User: How does an antibody grip a surface where greasy helix and strand side chains lie beside exposed backbone, arginines and polar loops? The target is a DUF6894 domain-containing protein from Rhizobiaceae.

Target sequence: MPQRYFFHIRKHNHLQLDPEGVELPSHTAALEEAVEAARELLAVKVRNGEVVNGDQFEITDEKGQIIHVLPFRSVLRLKD

Starting antibody Fv: VH: QVQLQQSGPELEKPGASVKISCKASGYDFTDYGMNWVKQSHGKSLEWIGLIHPGDGKTSYNQKFRGKATLTVDKSSSTAYMDLLSLTSEDSAVYFCARDDFDTGLGDYWGSGTPVTVSS VL: DIELTQSPAIMSASPGEKVTMTCSASSSVLYVHWYQQKSGTSPKRWIYDTSKLDSGVPGRFSGSGSGNSYSLTISSVEAEDDATYYCQQEVYRPITFGSGTKVEIK

Here is the predicted structure of the unmutated complex.
Amino acid sequence: MPQRYFFHIRKHNHLQLDPEGVELPSHTAALEEAVEAARELLAVKVRNGEVVNGDQFEITDEKGQIIHVLPFRSVLRLKD
Amino acid sequence: QVQLQQSGPELEKPGASVKISCKASGYDFTDYGMNWVKQSHGKSLEWIGLIHPGDGKTSYNQKFRGKATLTVDKSSSTAYMDLLSLTSEDSAVYFCARDDFDTGLGDYWGSGTPVTVSS
Amino acid sequence: DIELTQSPAIMSASPGEKVTMTCSASSSVLYVHWYQQKSGTSPKRWIYDTSKLDSGVPGRFSGSGSGNSYSLTISSVEAEDDATYYCQQEVYRPITFGSGTKVEIK
């Protein structure tokens, strides 16, 4: 069932709010969008020489209930 | 060294309340989250909720809303969990577990607080 | 809620044997953590982010998987590996744990 999801970013003790949100068809679609968005944000951080770990999405519904928490580092594909 | 020291065993009557503590040391208390986990039947692990000491925000398993309340005291680096209206189903061992920003739940655990609710 | 089904529930192994246990998620979860718990003690995070060994974990342990299906393997079990192992997901809220795989040595 479609609903509006808010892609807030937790930066340690700060919560950067997404005031607009985006309408998506499901919790799964919201997670997929979060993965894509995290990759894009990490690319910017890498380009700017910024620390790439420590941030995470807190994805909420319209009532503020947390549906997903996605650490940005979890979308990196690194091999040792 | 990071330590999470939990309060001792509790024996309570049905209908009572109990407050369990988890004192953190060895790190900056406000930089990490604190999860609470229930283990009953000696096997089952159930997540109760998470509190972020820096801003006091909480996230609860809906199953435990109205049963558990999570708080912190930043000045003593202590997390608390209040359990209300105890029943025999609340008899369990309760753990606090740190939440890391990058690696998530459980890099450090408390030793557990047994709670027994007499029938 | 995401259900994590662990298999087998109980297994026996002799020292030196290879052991593999599985964790099946009711929806794709991106990654899991694994915990080792010995009788009478707190869980201890053993493998995080699917495949990364936590500090002090012996190299005979490995984790793998993606999406709905994850596994923990012990290449050559030792007596100290006698414990219950739990998988856990935290991407969907609420956070959920599997029911555990109890490994009995000998």

Expert: It has to cover the nonpolar patches while giving polar groups partners to replace the water they lose. All structures and binding effects here are inferred by computation, and none is observed. Numbering runs sequentially along each chain; H: and L: mark the antibody's heavy and light chains, and unprefixed residues are the target's. The baseline is the best design so far.

User: What is the predicted effect of H:Asp102Tyr with H:Thr103Trp?

Expert: Negative. In CDR-H3, H:Asp102 hydrogen-bonds to Asn53 and the Gly54 backbone. Tyrosine keeps contact but loses those bonds, which tryptophan's new contact with Arg73 and Ser74 apparently cannot repay.

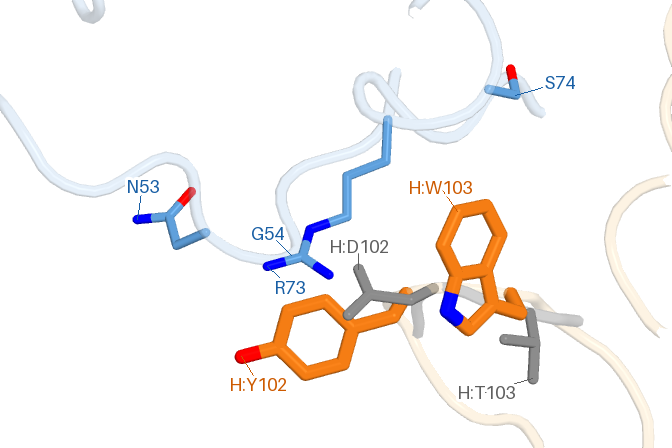
H:Asp102Tyr and H:Thr103Trp near Asn53, Gly54, Arg73 and Ser74, with old side chains gray, new ones orange and target residues blue. Each close-up shows one of several predicted models, with close polar atoms joined by dashes; a bond that most other predictions lack is treated as absent in the text.

User: Rate H:Phe101Met with L:Val91Thr as positive, negative or null for affinity.

Expert: Positive, the predictions say, so both enter the baseline. Phenylalanine rests only against His12, whereas flexible methionine also reaches Arg10, Gly54 and Gln56, its backbone bonding to Gln56. In CDR-L3, threonine keeps valine's Leu31 contact but loses a backbone bond to Val69. Methionine looks the likelier contributor, though neither change is tested alone.

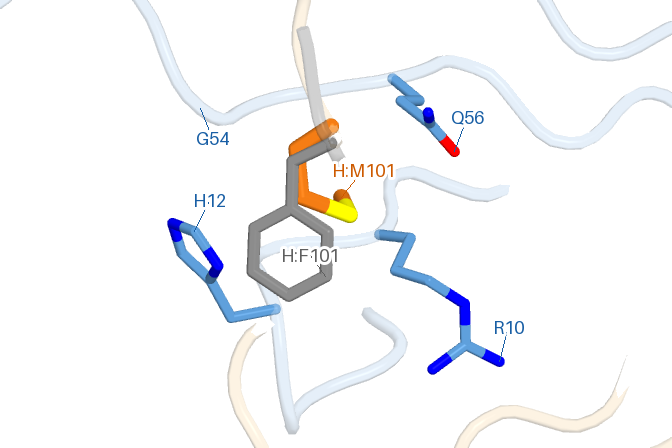
H:Phe101Met among Arg10, His12, Gly54 and Gln56.

User: Would you expect L:Tyr31Met, L:Tyr92Ile and L:Arg93Tyr to destabilise the complex?

Expert: Yes, it is predicted to be less stable. Methionine in CDR-L1 only grazes Ser74, where tyrosine sits firmly. In CDR-L3, isoleucine gives up a hydrogen bond to Thr28 and close contact with Leu31 and His68, while L:Tyr93 keeps only the backbone bond at Ile67. Losing two broad rings plausibly thins the interface.

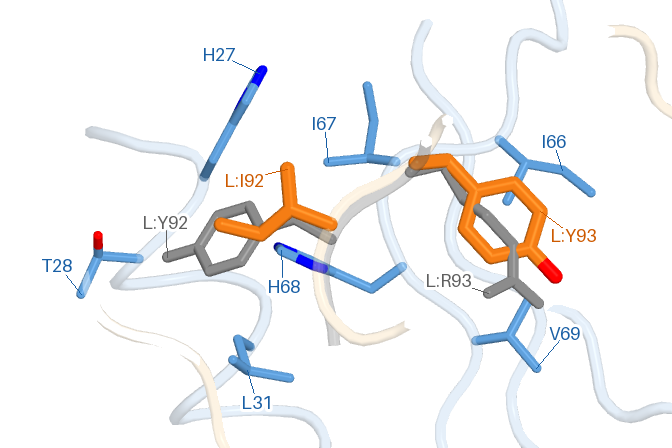
L:Arg93Tyr and L:Tyr92Ile near Thr28, Leu31 and Ile66 through Val69.

User: Is binding worse or better with H:His52Arg, H:Lys57Ser and L:Ser28Ile?

Expert: Better, as modelled, and all three are carried forward. In CDR-H2, arginine lies against Arg10 as histidine does, despite the like charge. Serine removes another positive charge near Arg10, at the cost of lysine's Glu58 salt bridge and Leu15 contact. Isoleucine in CDR-L1 just brushes Leu31, and L:Thr91 regains the Val69 backbone bond. These mixed contacts don't clearly explain the gain.

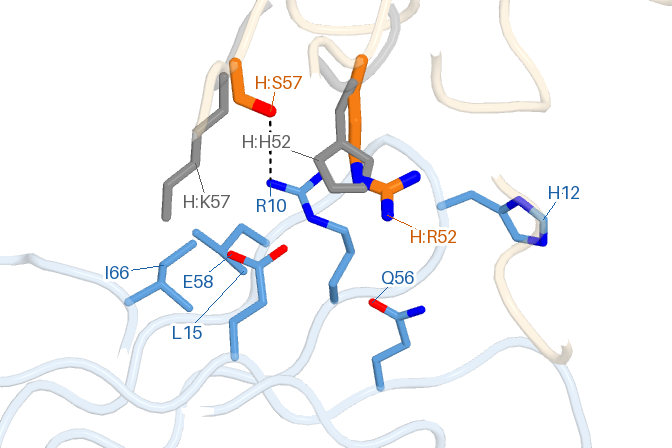
H:His52Arg and H:Lys57Ser near Arg10, Leu15 and Glu58.

User: What is the effect of L:Tyr92Leu with L:Arg93Phe?

Expert: Strongly negative, by prediction. Leucine still meets His68 and adds Ile67; phenylalanine preserves arginine's contacts with Ile66, Ile67 and Val69. Little here explains the drop, although H:Met101 slips away from Gly54 and Gln56.

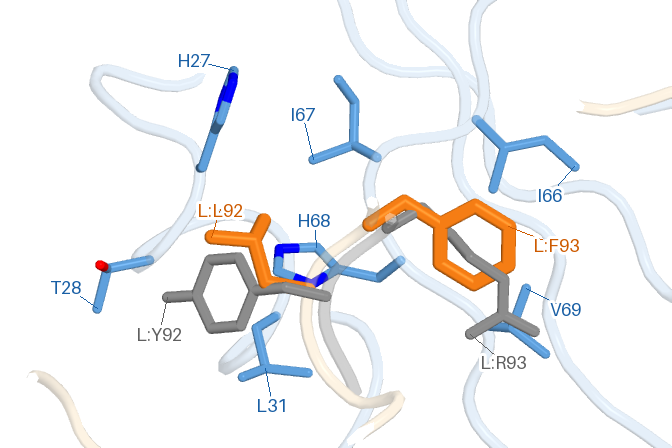
L:Arg93Phe and L:Tyr92Leu beside Ile66, Ile67, His68 and Val69.

User: How would you rate H:Asp55Tyr with H:Ser59Ala for affinity?

Expert: Most likely very negative. In CDR-H2, tyrosine touches Arg10 and Asn13 but cannot replace aspartate's salt bridge to Arg10. Alanine loses only a faint Ile66 contact, so the missing charge pair is the likelier cause.

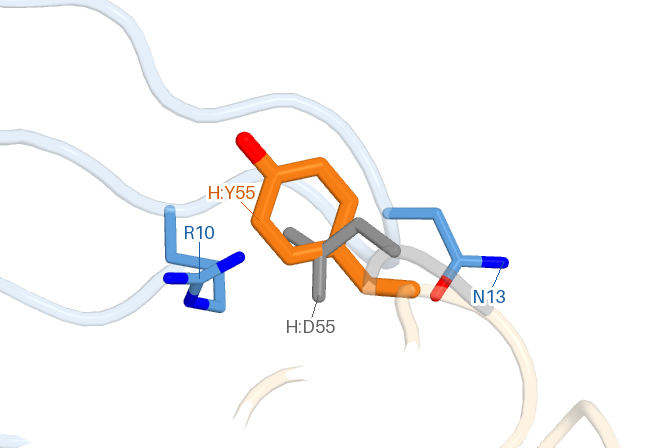
H:Asp55Tyr beside Arg10 and Asn13.

User: Should H:Ser57Leu with L:Tyr92Lys destabilise the complex?

Expert: Yes, severely, according to the predictions. Leucine adds bulk near Arg10, and lysine puts a charge where a ring meets His68. No reliable bound arrangement emerges, so contacts cannot show which is responsible.

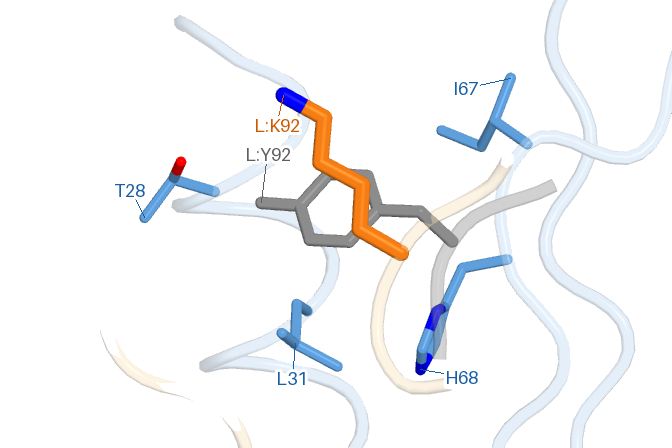
L:Tyr92Lys with Thr28, Leu31, Ile67 and His68.

User: Worse or better with H:Arg52Trp and H:Ser57Glu?

Expert: Predicted binding is much worse. Tryptophan keeps the Arg10 contact without the like charge, and glutamate forms a salt bridge to Arg10, where serine hardly reaches. But glutamate also approaches Glu58, and that repulsion may be part of the cost.

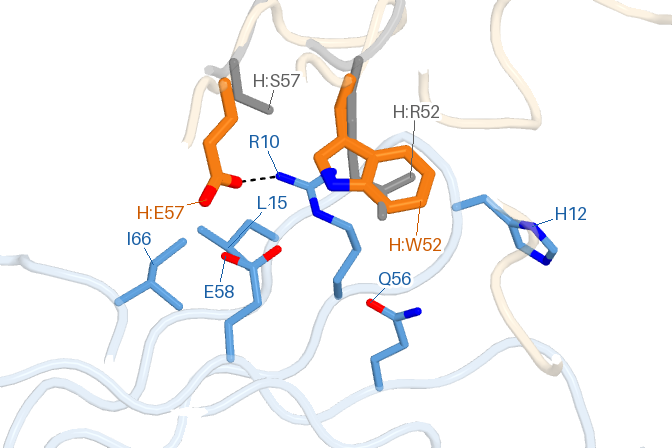
H:Arg52Trp and H:Ser57Glu near Arg10, Gln56 and Glu58.

User: What do L:Leu30Trp and L:Thr91Asn do to predicted binding?

Expert: Positive; both join the baseline. In CDR-L1, tryptophan gives up leucine's Leu31 contact, keeps Val35 and Leu70, and extends to Ser74 and Val75, hydrogen-bonding to the Ser74 backbone. Asparagine retains threonine's contacts and adds bonds with His68 and the Val69 backbone. Both seem suited to a greasy patch edged by backbone, though their shares cannot be separated.

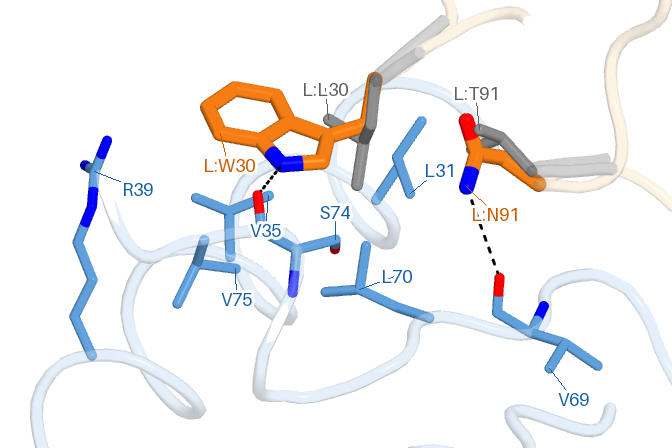
L:Leu30Trp and L:Thr91Asn among Leu31, Val35, Val69, Leu70, Ser74 and Val75.

User: Rate H:Ser57Phe, L:Trp30Gly and L:Asn91Arg together.

Expert: Very negative for affinity, most likely. The model finds no convincing way to seat this variant. Glycine removes the ring covering Val35 and Leu70, arginine may crowd the Val69 strand, and phenylalanine adds bulk near Arg10; any could contribute.

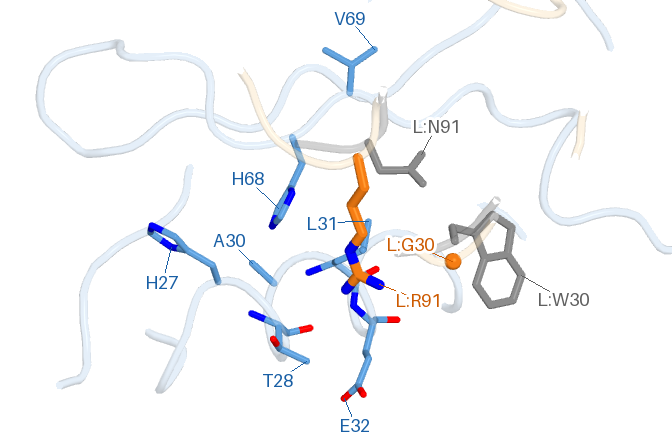
L:Asn91Arg and L:Trp30Gly overlaid on the earlier design's pose, near Leu31, His68 and Val69.

User: Would you expect H:Met101Val, L:Ile28Leu and L:Trp30Thr to destabilise the complex?

Expert: Yes, it is likely far less stable. Of methionine's partners, valine keeps only Gln56. Threonine meets Leu31 and Leu70 but abandons Val35, Ser74 and Val75, and leucine trades Thr28 for a glancing touch on Leu31. The shorter side chains probably leave both patches underfilled.

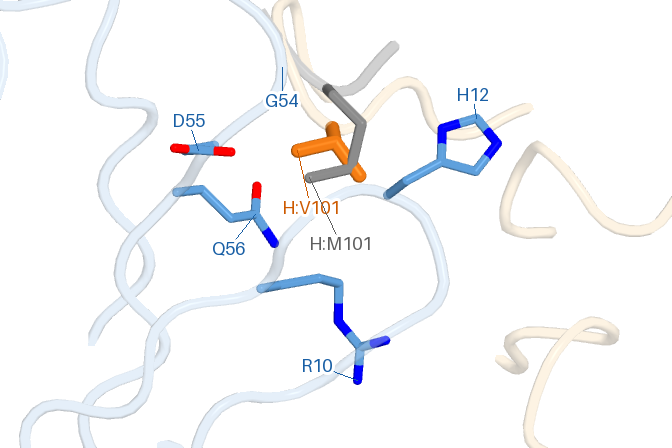
H:Met101Val near Arg10, His12, Gly54 and Gln56.

User: Is binding worse or better with L:Tyr31Asp and L:Glu90Asp?

Expert: Worse, as computed. Tyrosine covers Pro71 and Ser74, while aspartate only skims Ser74. Either acid at L:90 in CDR-L3 scarcely reaches Val69, which points to the lost ring.

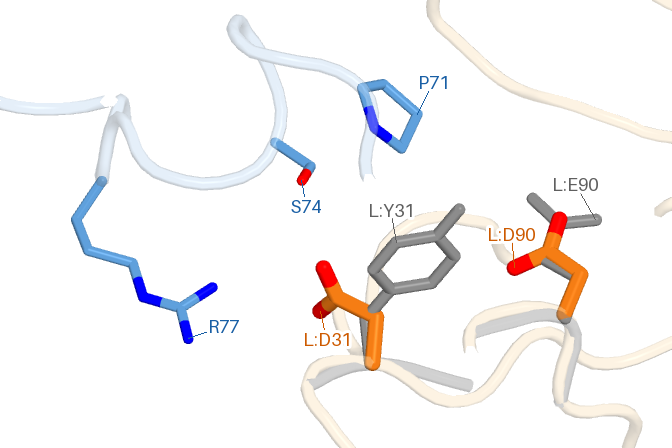
L:Tyr31Asp and L:Glu90Asp near Pro71, Ser74 and Arg77.

User: What is the effect of H:Asp102Tyr paired with L:Glu90Trp?

Expert: Strongly negative in the predictions. Tryptophan gains Pro71, and tyrosine touches Gly54 and bonds to Arg73 through its backbone. However, aspartate's bonds to Asn53 and Gly54 vanish, as does the L:Trp30 bond to Ser74. The new contacts seem a poor exchange.

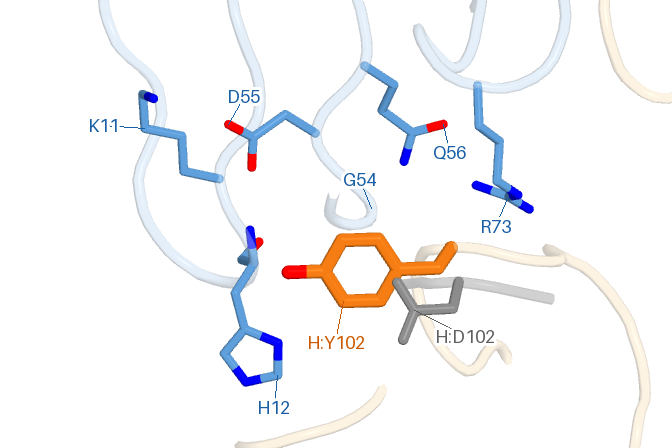
H:Asp102Tyr near Gly54, Asp55 and Arg73, with the old binder overlaid on the new pose.

User: Positive, negative or null for H:Arg52Asn with L:Trp30Leu?

Expert: Very negative for affinity, most likely. Asparagine only brushes Arg10, and H:Met101 loses His12, Gly54 and its Gln56 bond. Leucine regains Leu31 but gives up Ser74 and Val75. Both replacements may simply lack reach.

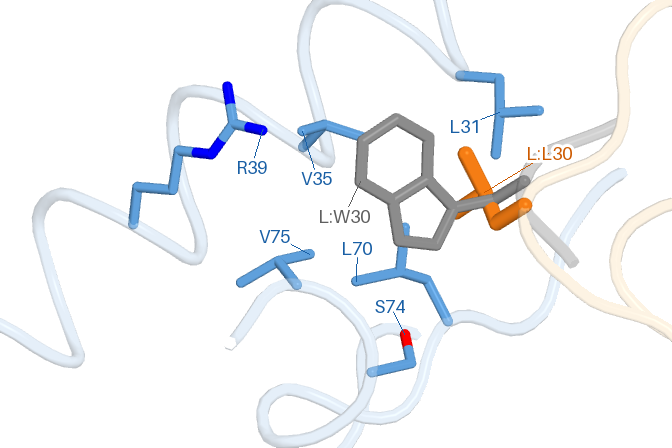
L:Trp30Leu among Leu31, Val35, Leu70, Ser74 and Val75.

User: Do H:Arg52Lys and L:Lys52Arg destabilise the complex?

Expert: Yes, markedly, in the model. New salt bridges link H:Lys52 to Glu58 and L:Arg52, in CDR-L2, to Asp80. Yet lysine stays near Arg10's charge without resting against it, and H:Met101 loses contacts. Perhaps arginine's flat end group fits against Arg10 in a way that charge alone cannot reproduce.

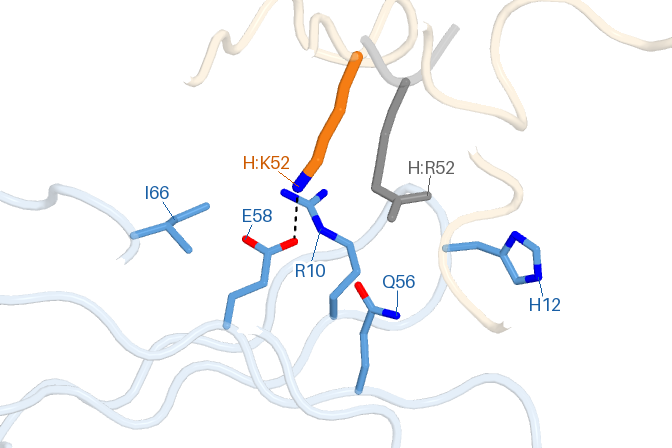
H:Arg52Lys near Arg10, Gln56 and Glu58.

User: Worse or better with L:Tyr31Leu and L:Asp49Lys?

Expert: Binding is predicted to be much worse. Leucine loses Pro71 and barely reaches Ser74. In CDR-L2, lysine brings positive charge near Arg73, which aspartate pairs with in some variants. H:Asp102 also loosens from Asn53 and Gly54. Lost ring contact and repulsion may both matter.

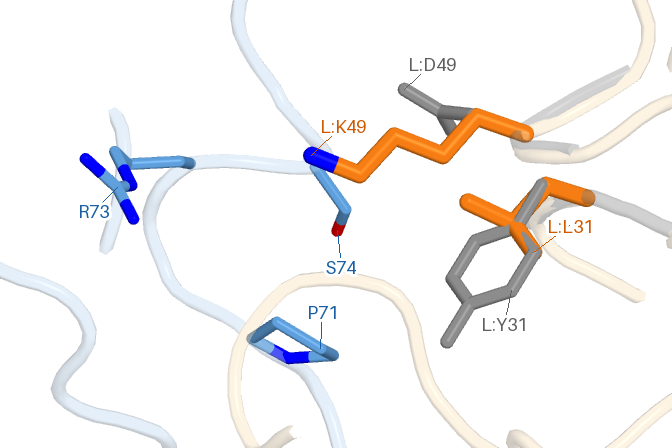
L:Tyr31Leu and L:Asp49Lys beside Pro71, Arg73 and Ser74.

User: What effect do H:Gly54Gln and H:Asp102Ser have?

Expert: A strongly negative one is predicted. Glutamine in CDR-H2 firms up contact with Asn13, but neighbouring H:Asp55 loses its Arg10 salt bridge. Serine replaces aspartate's bonds to Asn53 and Gly54 with a backbone bond to Arg73, suggesting that being small and polar is not enough here.

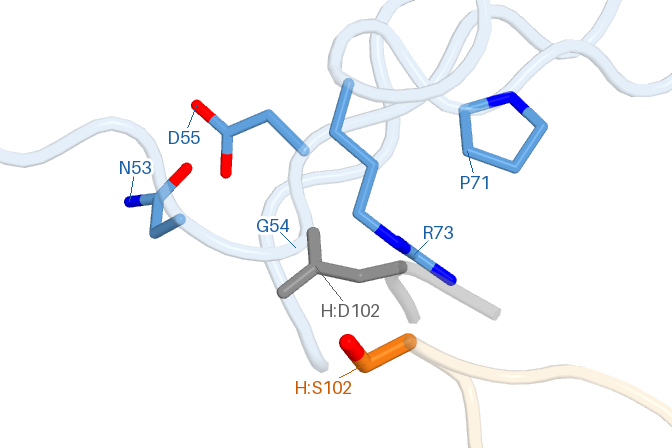
H:Asp102Ser near Asn53, Gly54 and Arg73.

User: Rate H:Asp102Trp with L:Tyr92Leu for affinity.

Expert: Very negative, most likely. Leucine keeps the His68 contact, and tryptophan spreads across Val52, Asn53, Gly54 and Arg73. Again aspartate's hydrogen bonds disappear, and H:Met101 swaps its Gln56 bond for one to Arg73. Wider coverage apparently cannot substitute for those polar partners.

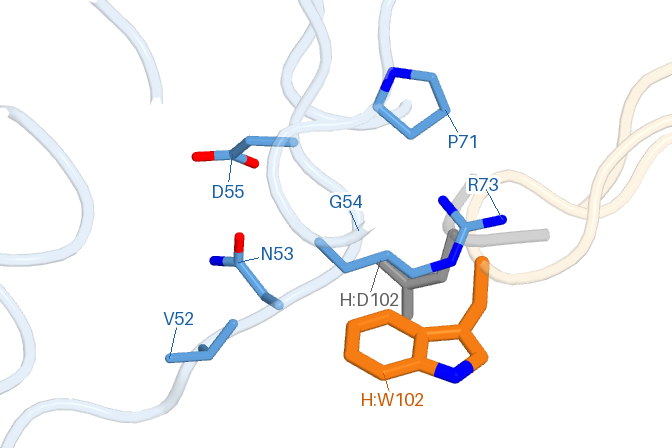
H:Asp102Trp against Val52, Asn53, Gly54 and Arg73.

User: Which design comes out best, and what does this target want?

Expert: The best carries H:His52Arg, H:Lys57Ser, H:Phe101Met, L:Ser28Ile, L:Leu30Trp and L:Thr91Asn. It is predicted to bind far better than the start, with a confidently modelled interface.

Its sequences: VH: QVQLQQSGPELEKPGASVKISCKASGYDFTDYGMNWVKQSHGKSLEWIGLIRPGDGSTSYNQKFRGKATLTVDKSSSTAYMDLLSLTSEDSAVYFCARDDMDTGLGDYWGSGTPVTVSS VL: DIELTQSPAIMSASPGEKVTMTCSASSIVWYVHWYQQKSGTSPKRWIYDTSKLDSGVPGRFSGSGSGNSYSLTISSVEAEDDATYYCQQENYRPITFGSGTKVEIK

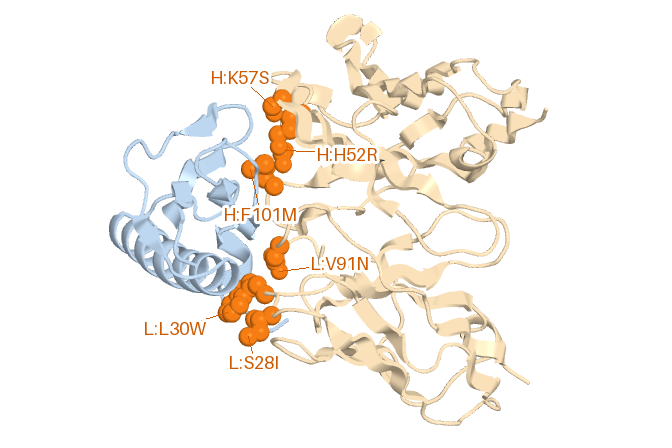
The final complex, with the target pale blue, the binder pale orange and side chains that differ from the start as orange spheres.

Since the changes come in groups, individual preferences remain inferences. Around Arg10, the predictions favor a long, flexible methionine at H:101, arginine at H:52, a salt-bridging aspartate at H:55 and a small serine at H:57. At the Asn53–Gly54 loop, they favor the hydrogen-bonding aspartate at H:102.

On the light chain, they favor tryptophan at L:30 over Val35, Leu70 and Val75, tyrosine at L:31 against Pro71, and isoleucine at L:28 by Thr28. Along the Ile67–Val69 strand, they favor backbone pairing through L:Asn91 and L:Arg93, with L:Tyr92 against His68.

They disfavor trading the H:55 or H:102 aspartates for rings, shrinking L:30 or H:101, removing the light-chain tyrosines and enlarging H:57. Extra salt bridges do not rescue variants that loosen these central contacts.